The target was catechol 2,3-dioxygenase, a bacterial enzyme that opens the aromatic ring of catechol. The site combined a stretch of loop with neighbouring strands, where hydrophobic side chains lay among charged ones.

Target sequence: MANNGPKSGTGNPRGAPRRGLWRRGLAEAFGSRGMTLNIDHVALNAVSLEKEVQFFVDFLGLEILQKWESPRQAYVGSKEGPVIGLIENPDYDGSVFTMAHLAFSVPESEFDGWVKKINESDLPVIAGPREQRGGRTILFRTPSKNIVEVCYPEARKTIEQKAY

Starting minibinder, 88 residues long: SEELKELIAAARKMKDDELFDLFITLMFQAANNQDRGVSSEHIKKIVAAYKILAGRSQKLKDKATEQLQKFLGVVNDDIRNEVLREAQ

Modelled complex:
């Protein structure tokens, strides 16, 4: 899998330079260095909303942030992290080939405990534990067959840095 | 090989959905490991699971073929060619 995160700042370095003196001024006005876009949430199908919420809350240790009954949906997560939307769809068929997944980073010292917890569950492991990106990873399916990864180190720390 | 024979024997006893999930998992494992190399035995397991599914019904054959095509679309040429060679 590609190991490089997207380079932040696809922003044009402002307006144009002297050939476009006016473009240089635009860049200064917008404060072109700061990117304010962050992942607000991701959304996943849940074959059973209750079972999928139970997985994220009881197994992973997240919190219910909000629930709706019409349509049946939930937000789970922590107050300070990304929100994960769970949308009930009883017809969702997760028995498809895909590499799409959601990854949670954990401290290295806790990784073996997560492997043990996953292996002692009835949730199917589909890959790992194995070495990857200077750490280790394990991938498994949720009750709705969404793919979840537990890994270390966090992806941001694995970005290759150039020596200058 | 003994591992391939054991997989085939187990797969023939599996329910359709269990075997389909095994097939998907085997393909995921190969795609996830392609940069490190995938053994010829692992490729044979993928193809064996496919053939057993395809032999059970036309509906399962169509579904398994669709997923195999998705898998072949993401793997390198060596894996793709070996799967195609093994399937025929």
């Amino acid at each position: 899998m590609a190991n490089n995160g997207p380079k932040s700042g696809t922003g044009n370095p402002r307006g144009a330079p002297r050939r476009g003196l006016w473009r240089r001024g635009l860049a200064e006005a917008f404060g072109s260095r700061g990117m304010t876009l962050n992942i607000d949430h991701v959304a996943l199908n849940a074959v059973s909303l209750e079972k999928e919420v139970q997985f994220f809350v009881d197994f992973l240790g997240l919190e219910i942030l909000q629930k709706w009954e019409s349509p049946r949906q939930a937000y789970v997560g922590s107050k300070e992290g990304p929100v994960i939307g769970l949308i009930e769809n009883p017809d969702y068929d997760g028995s498809v080939f895909t590499m799409a997944h959601l990854a949670f980073s954990v401290p290295e010292s806790e990784f073996d405990g997560w492997v043990k917890k996953i292996n002692e569950s009835d949730l199917p492991v589909i890959a790992g534990p194995r070495e990857q990106r200077g750490g280790r990873t394990i991938l498994f399916r949720t009750p709705s067959k969404n793919i979840v990864e537990v890994c270390y180190p966090e992806a941001r720390k694995t970005i290759e840095q150039k020596a200058y | 090989s003994e591992e391939l024979k054991e997989l085939i024997a187990a797969a023939r006893k599996m329910k359709d959905d269990e075997l389909f999930d095994l097939f998907i998992t085997l393909m995921f494992q190969a795609a996830n490991n392609q940069d490190r190399g995938v053994s010829s035995e692992h490729i044979k397991k993928i193809v064996a699971a496919y053939k057993i599914l395809a032999g059970r019904s036309q509906k399962l054959k169509d579904k398994a073929t669709e997923q195999l095509q998705k898998f072949l679309g993401v793997v390198n040429d060596d894996i793709r060619n070996e799967v195609l060679r093994e399937a025929q």

The binder's helix 2 lay across the site, with I24 on the target's S95–F97 loop segment, F28 among target M99, I126, A127, L139 and I147, and N32, N33 and R36 near target R130. From helix 4, Q67, F71 and V74 approached target F97. Below, every residue numbered above 88 is the target's, and the rest are the binder's.

Each round edited the parent sequence, meaning the best design up to that point, and was judged against it. All structures and outcomes were computed predictions, not laboratory measurements.

## Round 1: M27L+N33H+Q67S

M27L+N33H+Q67S left predicted affinity about the same. L27 still rested against target F97, and S67 kept the hydrogen bond to its backbone while giving up V96. H33 touched R130 without hydrogen bonding, and binder D35 gained a salt bridge to that arginine. These exchanges, along with small losses along the loop, may have balanced out. The parent sequence was retained.

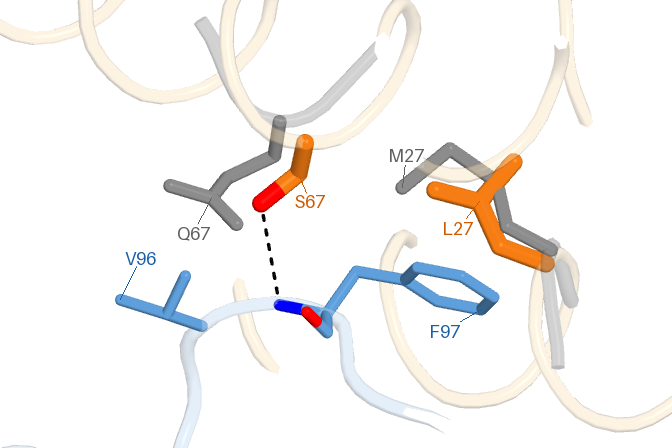
Q67S and M27L beside target V96 and F97, with old side chains in gray, new ones in orange and target residues in blue. The close-ups each come from a single predicted structure, whose polar contacts are dashed; only those that persist from model to model count as bonds in the text.

## Round 2: R36Y

With R36Y, predicted binding was weaker. R36 had sat near the like charge of target R130 but had also hydrogen bonded to the E131 backbone. Tyrosine only grazed R130, and both the E131 bond and binder N33's bond to R130 disappeared. Relief of repulsion apparently did not repay these losses, and the edit was dropped.

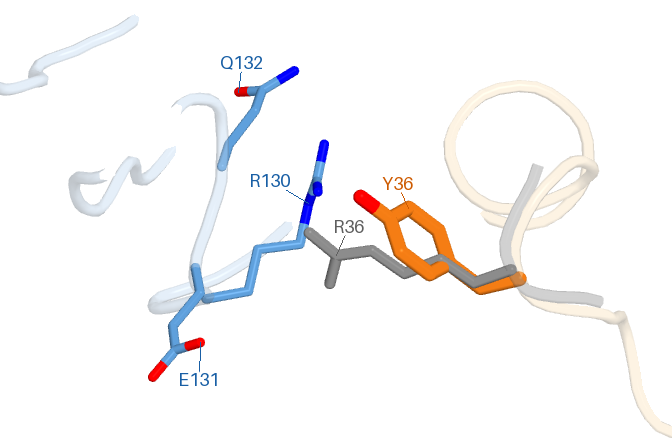
R36Y with target R130, E131 and Q132.

## Round 3: M27V+N33E+Q67N

After M27V+N33E+Q67N, the modelled interaction was essentially unchanged. V27 still reached target F97, and N67 preserved the bond to its backbone. E33 lay against R130 but formed no salt bridge despite its complementary charge, while binder N32 gained a hydrogen bond there. The starting design remained the parent sequence.

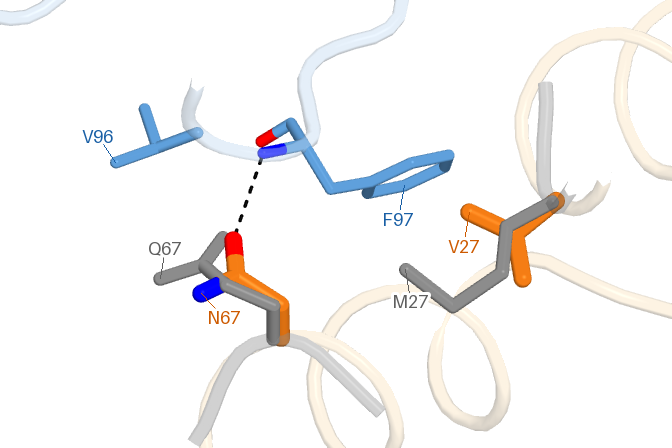
Q67N and M27V near target V96 and F97.

## Round 4: F20L+M27E+Q29L

Predicted affinity fell sharply with F20L+M27E+Q29L. L20 stayed on target S95, and L29 exchanged a hydrogen bond to the I126 backbone for nonpolar contact with I126 and A127. E27 put a carboxylate against F97, where leucine and valine had been tolerated. Stripping water from that charge was a plausible cost, though no edit was tested alone. None was kept.

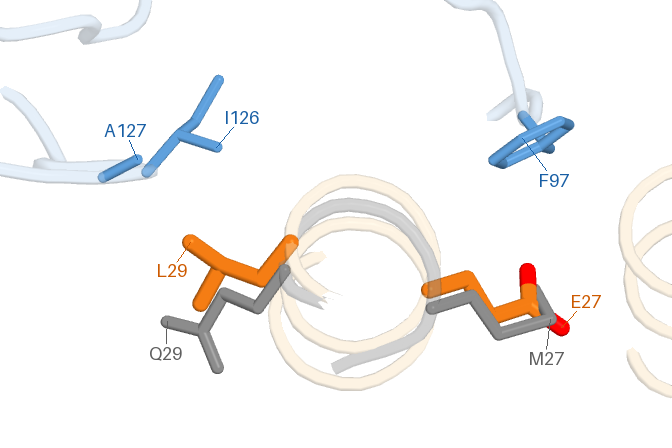
Q29L and M27E with target F97, I126 and A127.

## Round 5: N32F

N32F was predicted to boost binding. The asparagine had offered only a hydrogen bond from its backbone to target R130. Phenylalanine kept that bond and set its ring against M99, A127, R130, T137 and L139, probably covering a largely nonpolar surface that the small amide had left unused. Binder F28 also gained contact with T98, and R36 with E131. F32 entered the parent sequence.

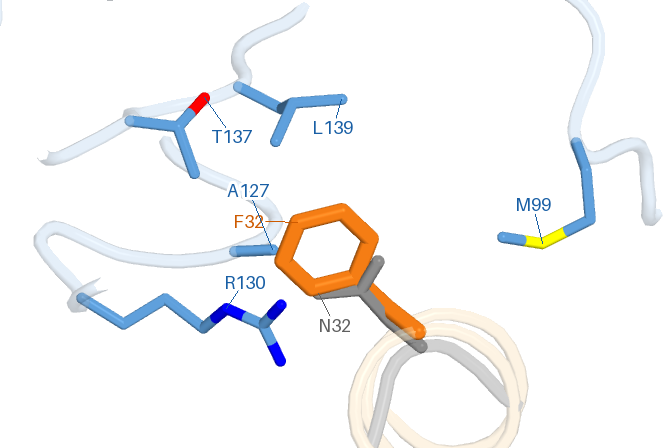
N32F among target M99, A127, R130, T137 and L139.

## Round 6: T25D+F32W+R36Q

With T25D+F32W+R36Q, predicted affinity rose. D25 stayed against target I126 and added a salt bridge to R141. The larger ring of W32 retained M99, A127 and L139 and shifted from R130 and T137 toward H101, Q132 and E149. Q36 gave up E131 but removed a positive charge beside R130. Any of these changes could have helped, and all were carried forward.

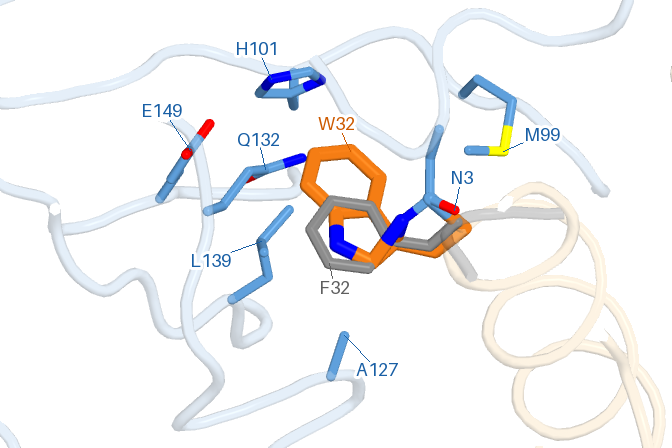
F32W among target M99, H101, A127, Q132, L139 and E149.

## Round 7: I24V+D25S+V74I

The modelled interaction got much weaker with I24V+D25S+V74I. The shorter V24 held target V96 but no longer reached S95 or F97, whereas I74 stayed on F97. S25 lost the R141 salt bridge, and binder D35 lost one to R130. A new bridge from binder K63 to target D93 seemingly could not offset the poorer fit and lost charge pairs. The edits were discarded.

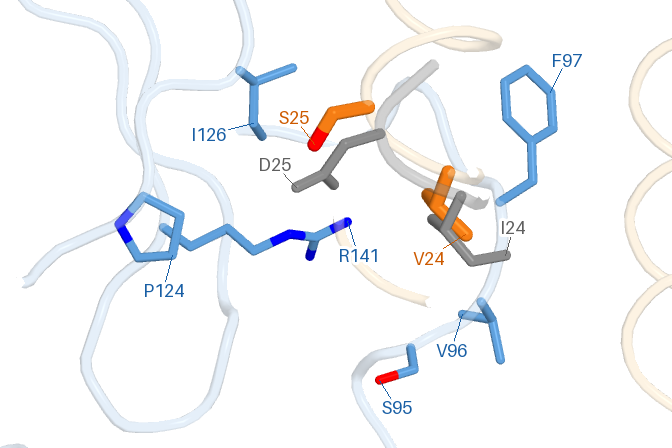
I24V and D25S with target S95, V96, F97, I126 and R141.

## Round 8: F71I

F71I was inferior by the score and was not kept. Both side chains touched target F97, so the contacts alone did not explain the result. An aromatic ring may have matched the target's ring better than a branched aliphatic group did.

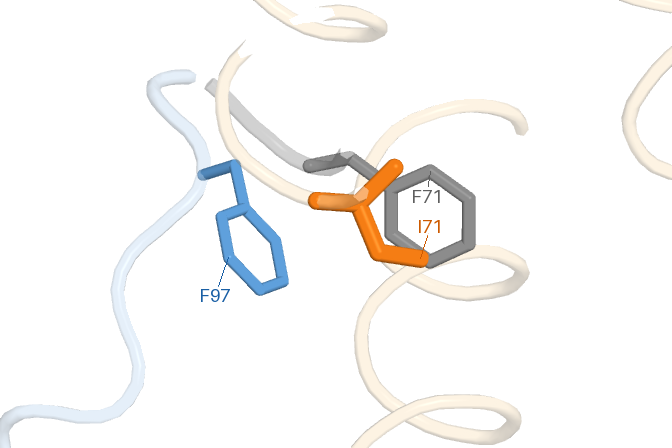
F71I beside target F97.

## Round 9: D21G+F28A+K70V

D21G+F28A+K70V was predicted to diminish binding. F28 had spanned target T98, M99, I126, A127, L139 and I147, whereas alanine merely skimmed the surface. G21 forfeited a hydrogen bond to S95 and a salt bridge to K145, while V70 settled closer against F97. The vacated hydrophobic patch and the missing polar links were both plausible causes. The parent sequence stood.

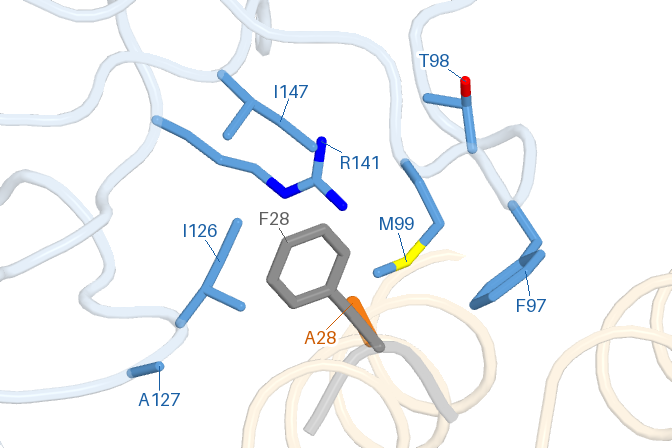
F28A with target F97, T98, M99, I126, A127 and I147.

## Round 10: D21E+D25Q+A31E

Predicted binding was far weaker after D21E+D25Q+A31E. E21 left target S95 and K145 to pair with R141, which the neutral Q25 had released while bonding to the V125 backbone. E31 placed a charge where a methyl group had fitted against F97 and M99. Either that burial or the rearranged salt bridges could have been responsible, and the set was dropped.

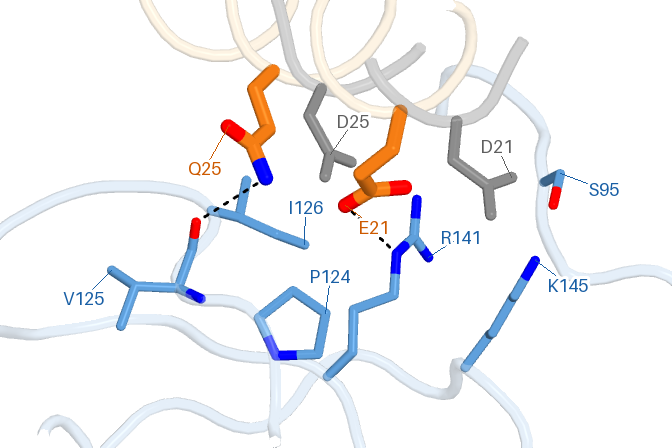
D25Q and D21E near target S95, V125, I126, R141 and K145.

## Round 11: N33D+H42M+K63R

N33D+H42M+K63R made the modelled interaction stronger. D33 turned a hydrogen bond with target R130 into a salt bridge, which the longer glutamate had not formed in round 3. Position 42 made no lasting target contact before or after, R63 only brushed D93 and S95, and binder Q29 lost its bond to I126. The new charge pair was the most visible explanation, although it was not isolated. All three edits joined the parent sequence.

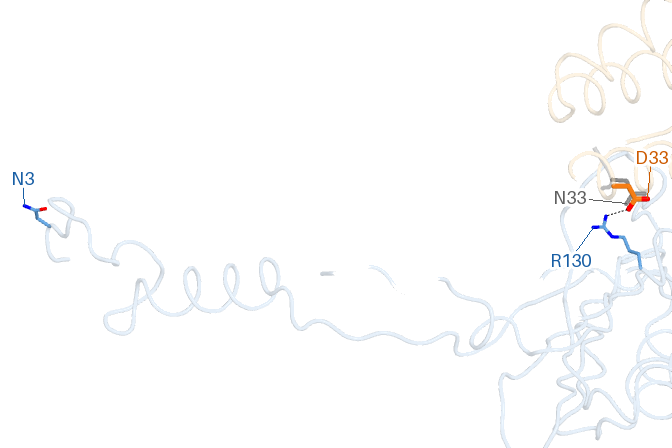
N33D beside target R130.

## Round 12: D25G+D35E+K70E

With D25G+D35E+K70E, predicted affinity fell steeply. G25 lost the bridge to target R141 and most of its contact with I126. E35 kept its charge but lost the bridge to R130, hinting that side-chain length mattered, and E70 drew back from F97. Binder F28 and W32 also lost A127, suggesting that helix 2 sat less snugly. Nothing was carried forward.

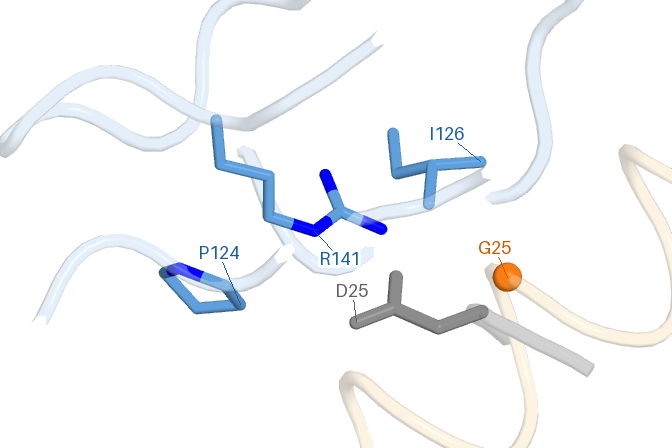
D25G with target P124, I126 and R141.

## Round 13: Q29R+D35S+Q36G

The Q29R+D35S+Q36G variant was inferior by the score. R29 restored a hydrogen bond to the backbone of target I126, but S35 and G36 both let go of R130, as did the backbone of binder W32. F28 and W32 again lost A127. Loosening around R130 probably outweighed the recovered bond, and the parent sequence was retained.

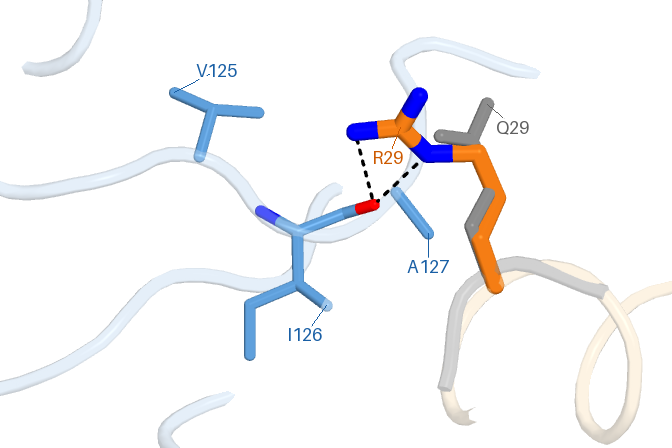
Q29R near target V125, I126 and A127.

## Round 14: F20D

F20D weakened predicted binding and was set aside. The phenyl ring had lain against target S95, which the short, charged aspartate scarcely reached. Binder R63 gained a hydrogen bond to the S95 backbone, but this apparently did not replace the cover that the ring had provided.

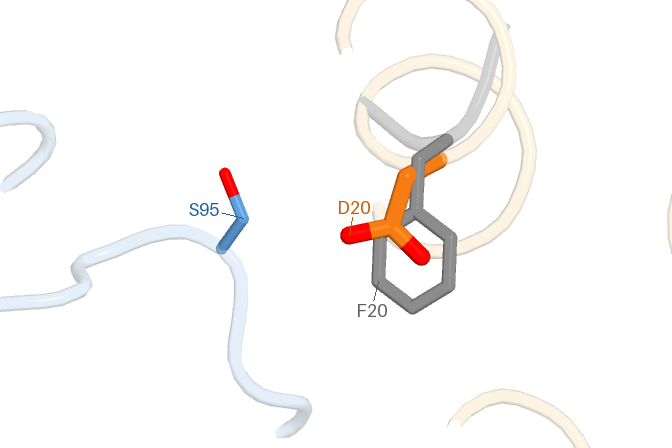
F20D beside target S95.

## Round 15: F20Y+I24T+F71Y

F20Y+I24T+F71Y was predicted to diminish binding greatly. The tyrosines kept their contacts with target S95 and F97, respectively. T24 bonded to the S95 backbone but lost V96, and binder A31 lost F97. Each edit brought a hydroxyl to a nonpolar side chain facing the loop, so the cost of burying polar groups may have accumulated. None was adopted.

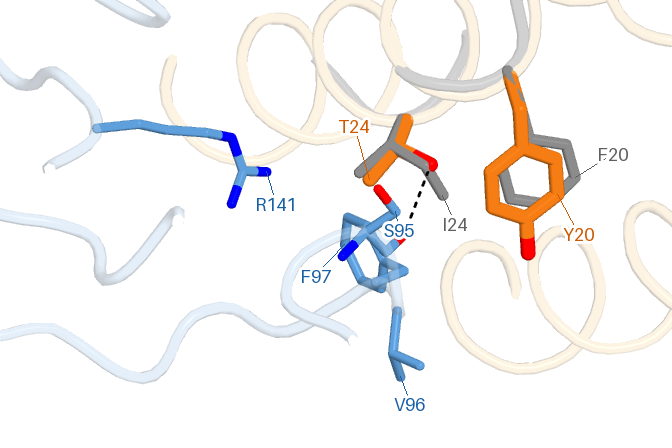
I24T and F20Y with target S95, V96, F97 and R141.

## Round 16: R63K+Q67F+F71W

After R63K+Q67F+F71W, the modelled interaction got much weaker. K63 formed a salt bridge with target D93, but F67 could not make glutamine's hydrogen bond to the F97 backbone. F67 and W71 both touched F97, and their bulk may have crowded the loop, since binder I24 lost S95 and A31 lost F97. The parent sequence stayed in place.

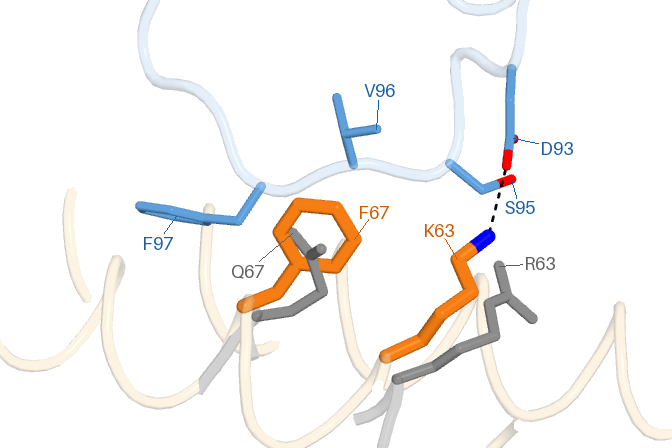
Q67F and R63K near target D93, S95, V96 and F97.

## Round 17: W32T+K70L+D77P

W32T+K70L+D77P was far inferior by the score. T32 hydrogen bonded to target R130 but surrendered tryptophan's broad contact with M99, H101, A127, Q132, L139 and E149. L70 hardly reached F97. Position 77 remained off the interface, though proline could have disturbed helix 5. The lost ring was a likely but unproven cause, and the edits were discarded.

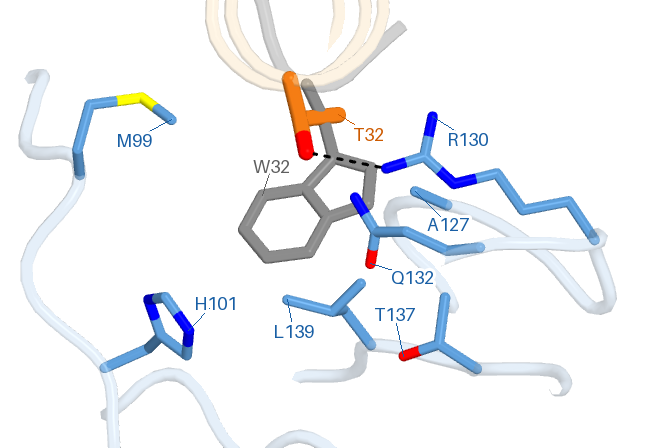
W32T among target M99, H101, A127, R130, Q132 and L139.

## Round 18: Q67K

Predicted affinity fell with Q67K, which was not kept. Lysine still touched target V96 but lost the hydrogen bond to the F97 backbone. Serine and asparagine had preserved that bond in variants that held level, and phenylalanine had lost it in one that declined, so the bond appeared to be this position's main contribution.

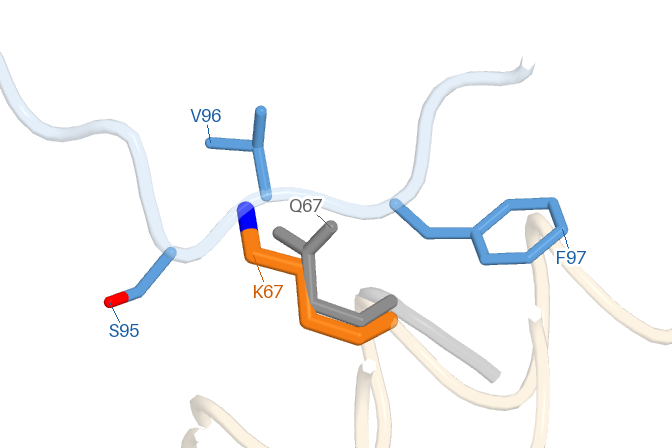
Q67K with target S95, V96 and F97.

## The resulting design

The best design was the parent sequence from round 11, which carried T25D+N32W+N33D+R36Q+H42M+K63R relative to the start. Its predicted binding was far stronger than the starting design's, and its interface was modelled with confidence.

Final sequence: SEELKELIAAARKMKDDELFDLFIDLMFQAAWDQDQGVSSEMIKKIVAAYKILAGRSQKLKDRATEQLQKFLGVVNDDIRNEVLREAQ

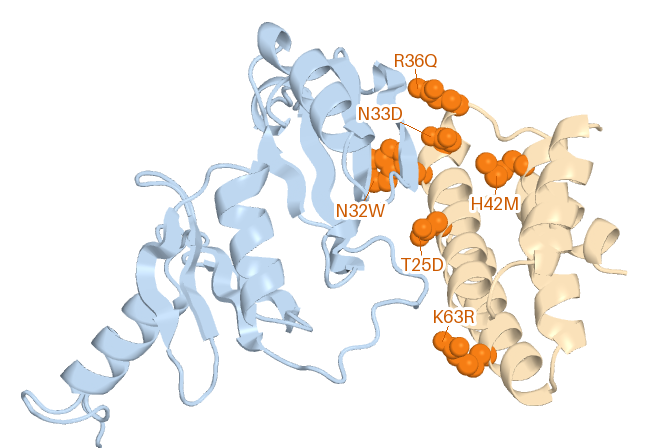
The whole final complex, with the target in pale blue, the binder in pale orange and side chains that differ from the start as orange spheres.

## What the predictions favored

The predictions favored large aromatic side chains at binder positions 28 and 32, over the hydrophobic surface around target M99, A127 and L139. The evidence was clearest at 32, where introducing a ring was enough to raise predicted affinity. Target F97 was best surrounded by nonpolar groups, supplied by binder I24, M27, A31, F71 and V74, with F20 covering S95 and a neutral polar residue at 67 bonding to the F97 backbone. Around this core, the preferred design paired aspartates with the target's positive charges: D21 with K145, D25 with R141, and D33 and D35 with R130.

Single edits argued against aspartate at 20, tyrosine at 36, lysine at 67 and isoleucine at 71. Combined edits argued, less specifically, against shrinking positions 24, 28 or 32, removing or lengthening the paired aspartates, and bringing carboxylates, hydroxyls or oversized rings into the nonpolar cluster around target F97.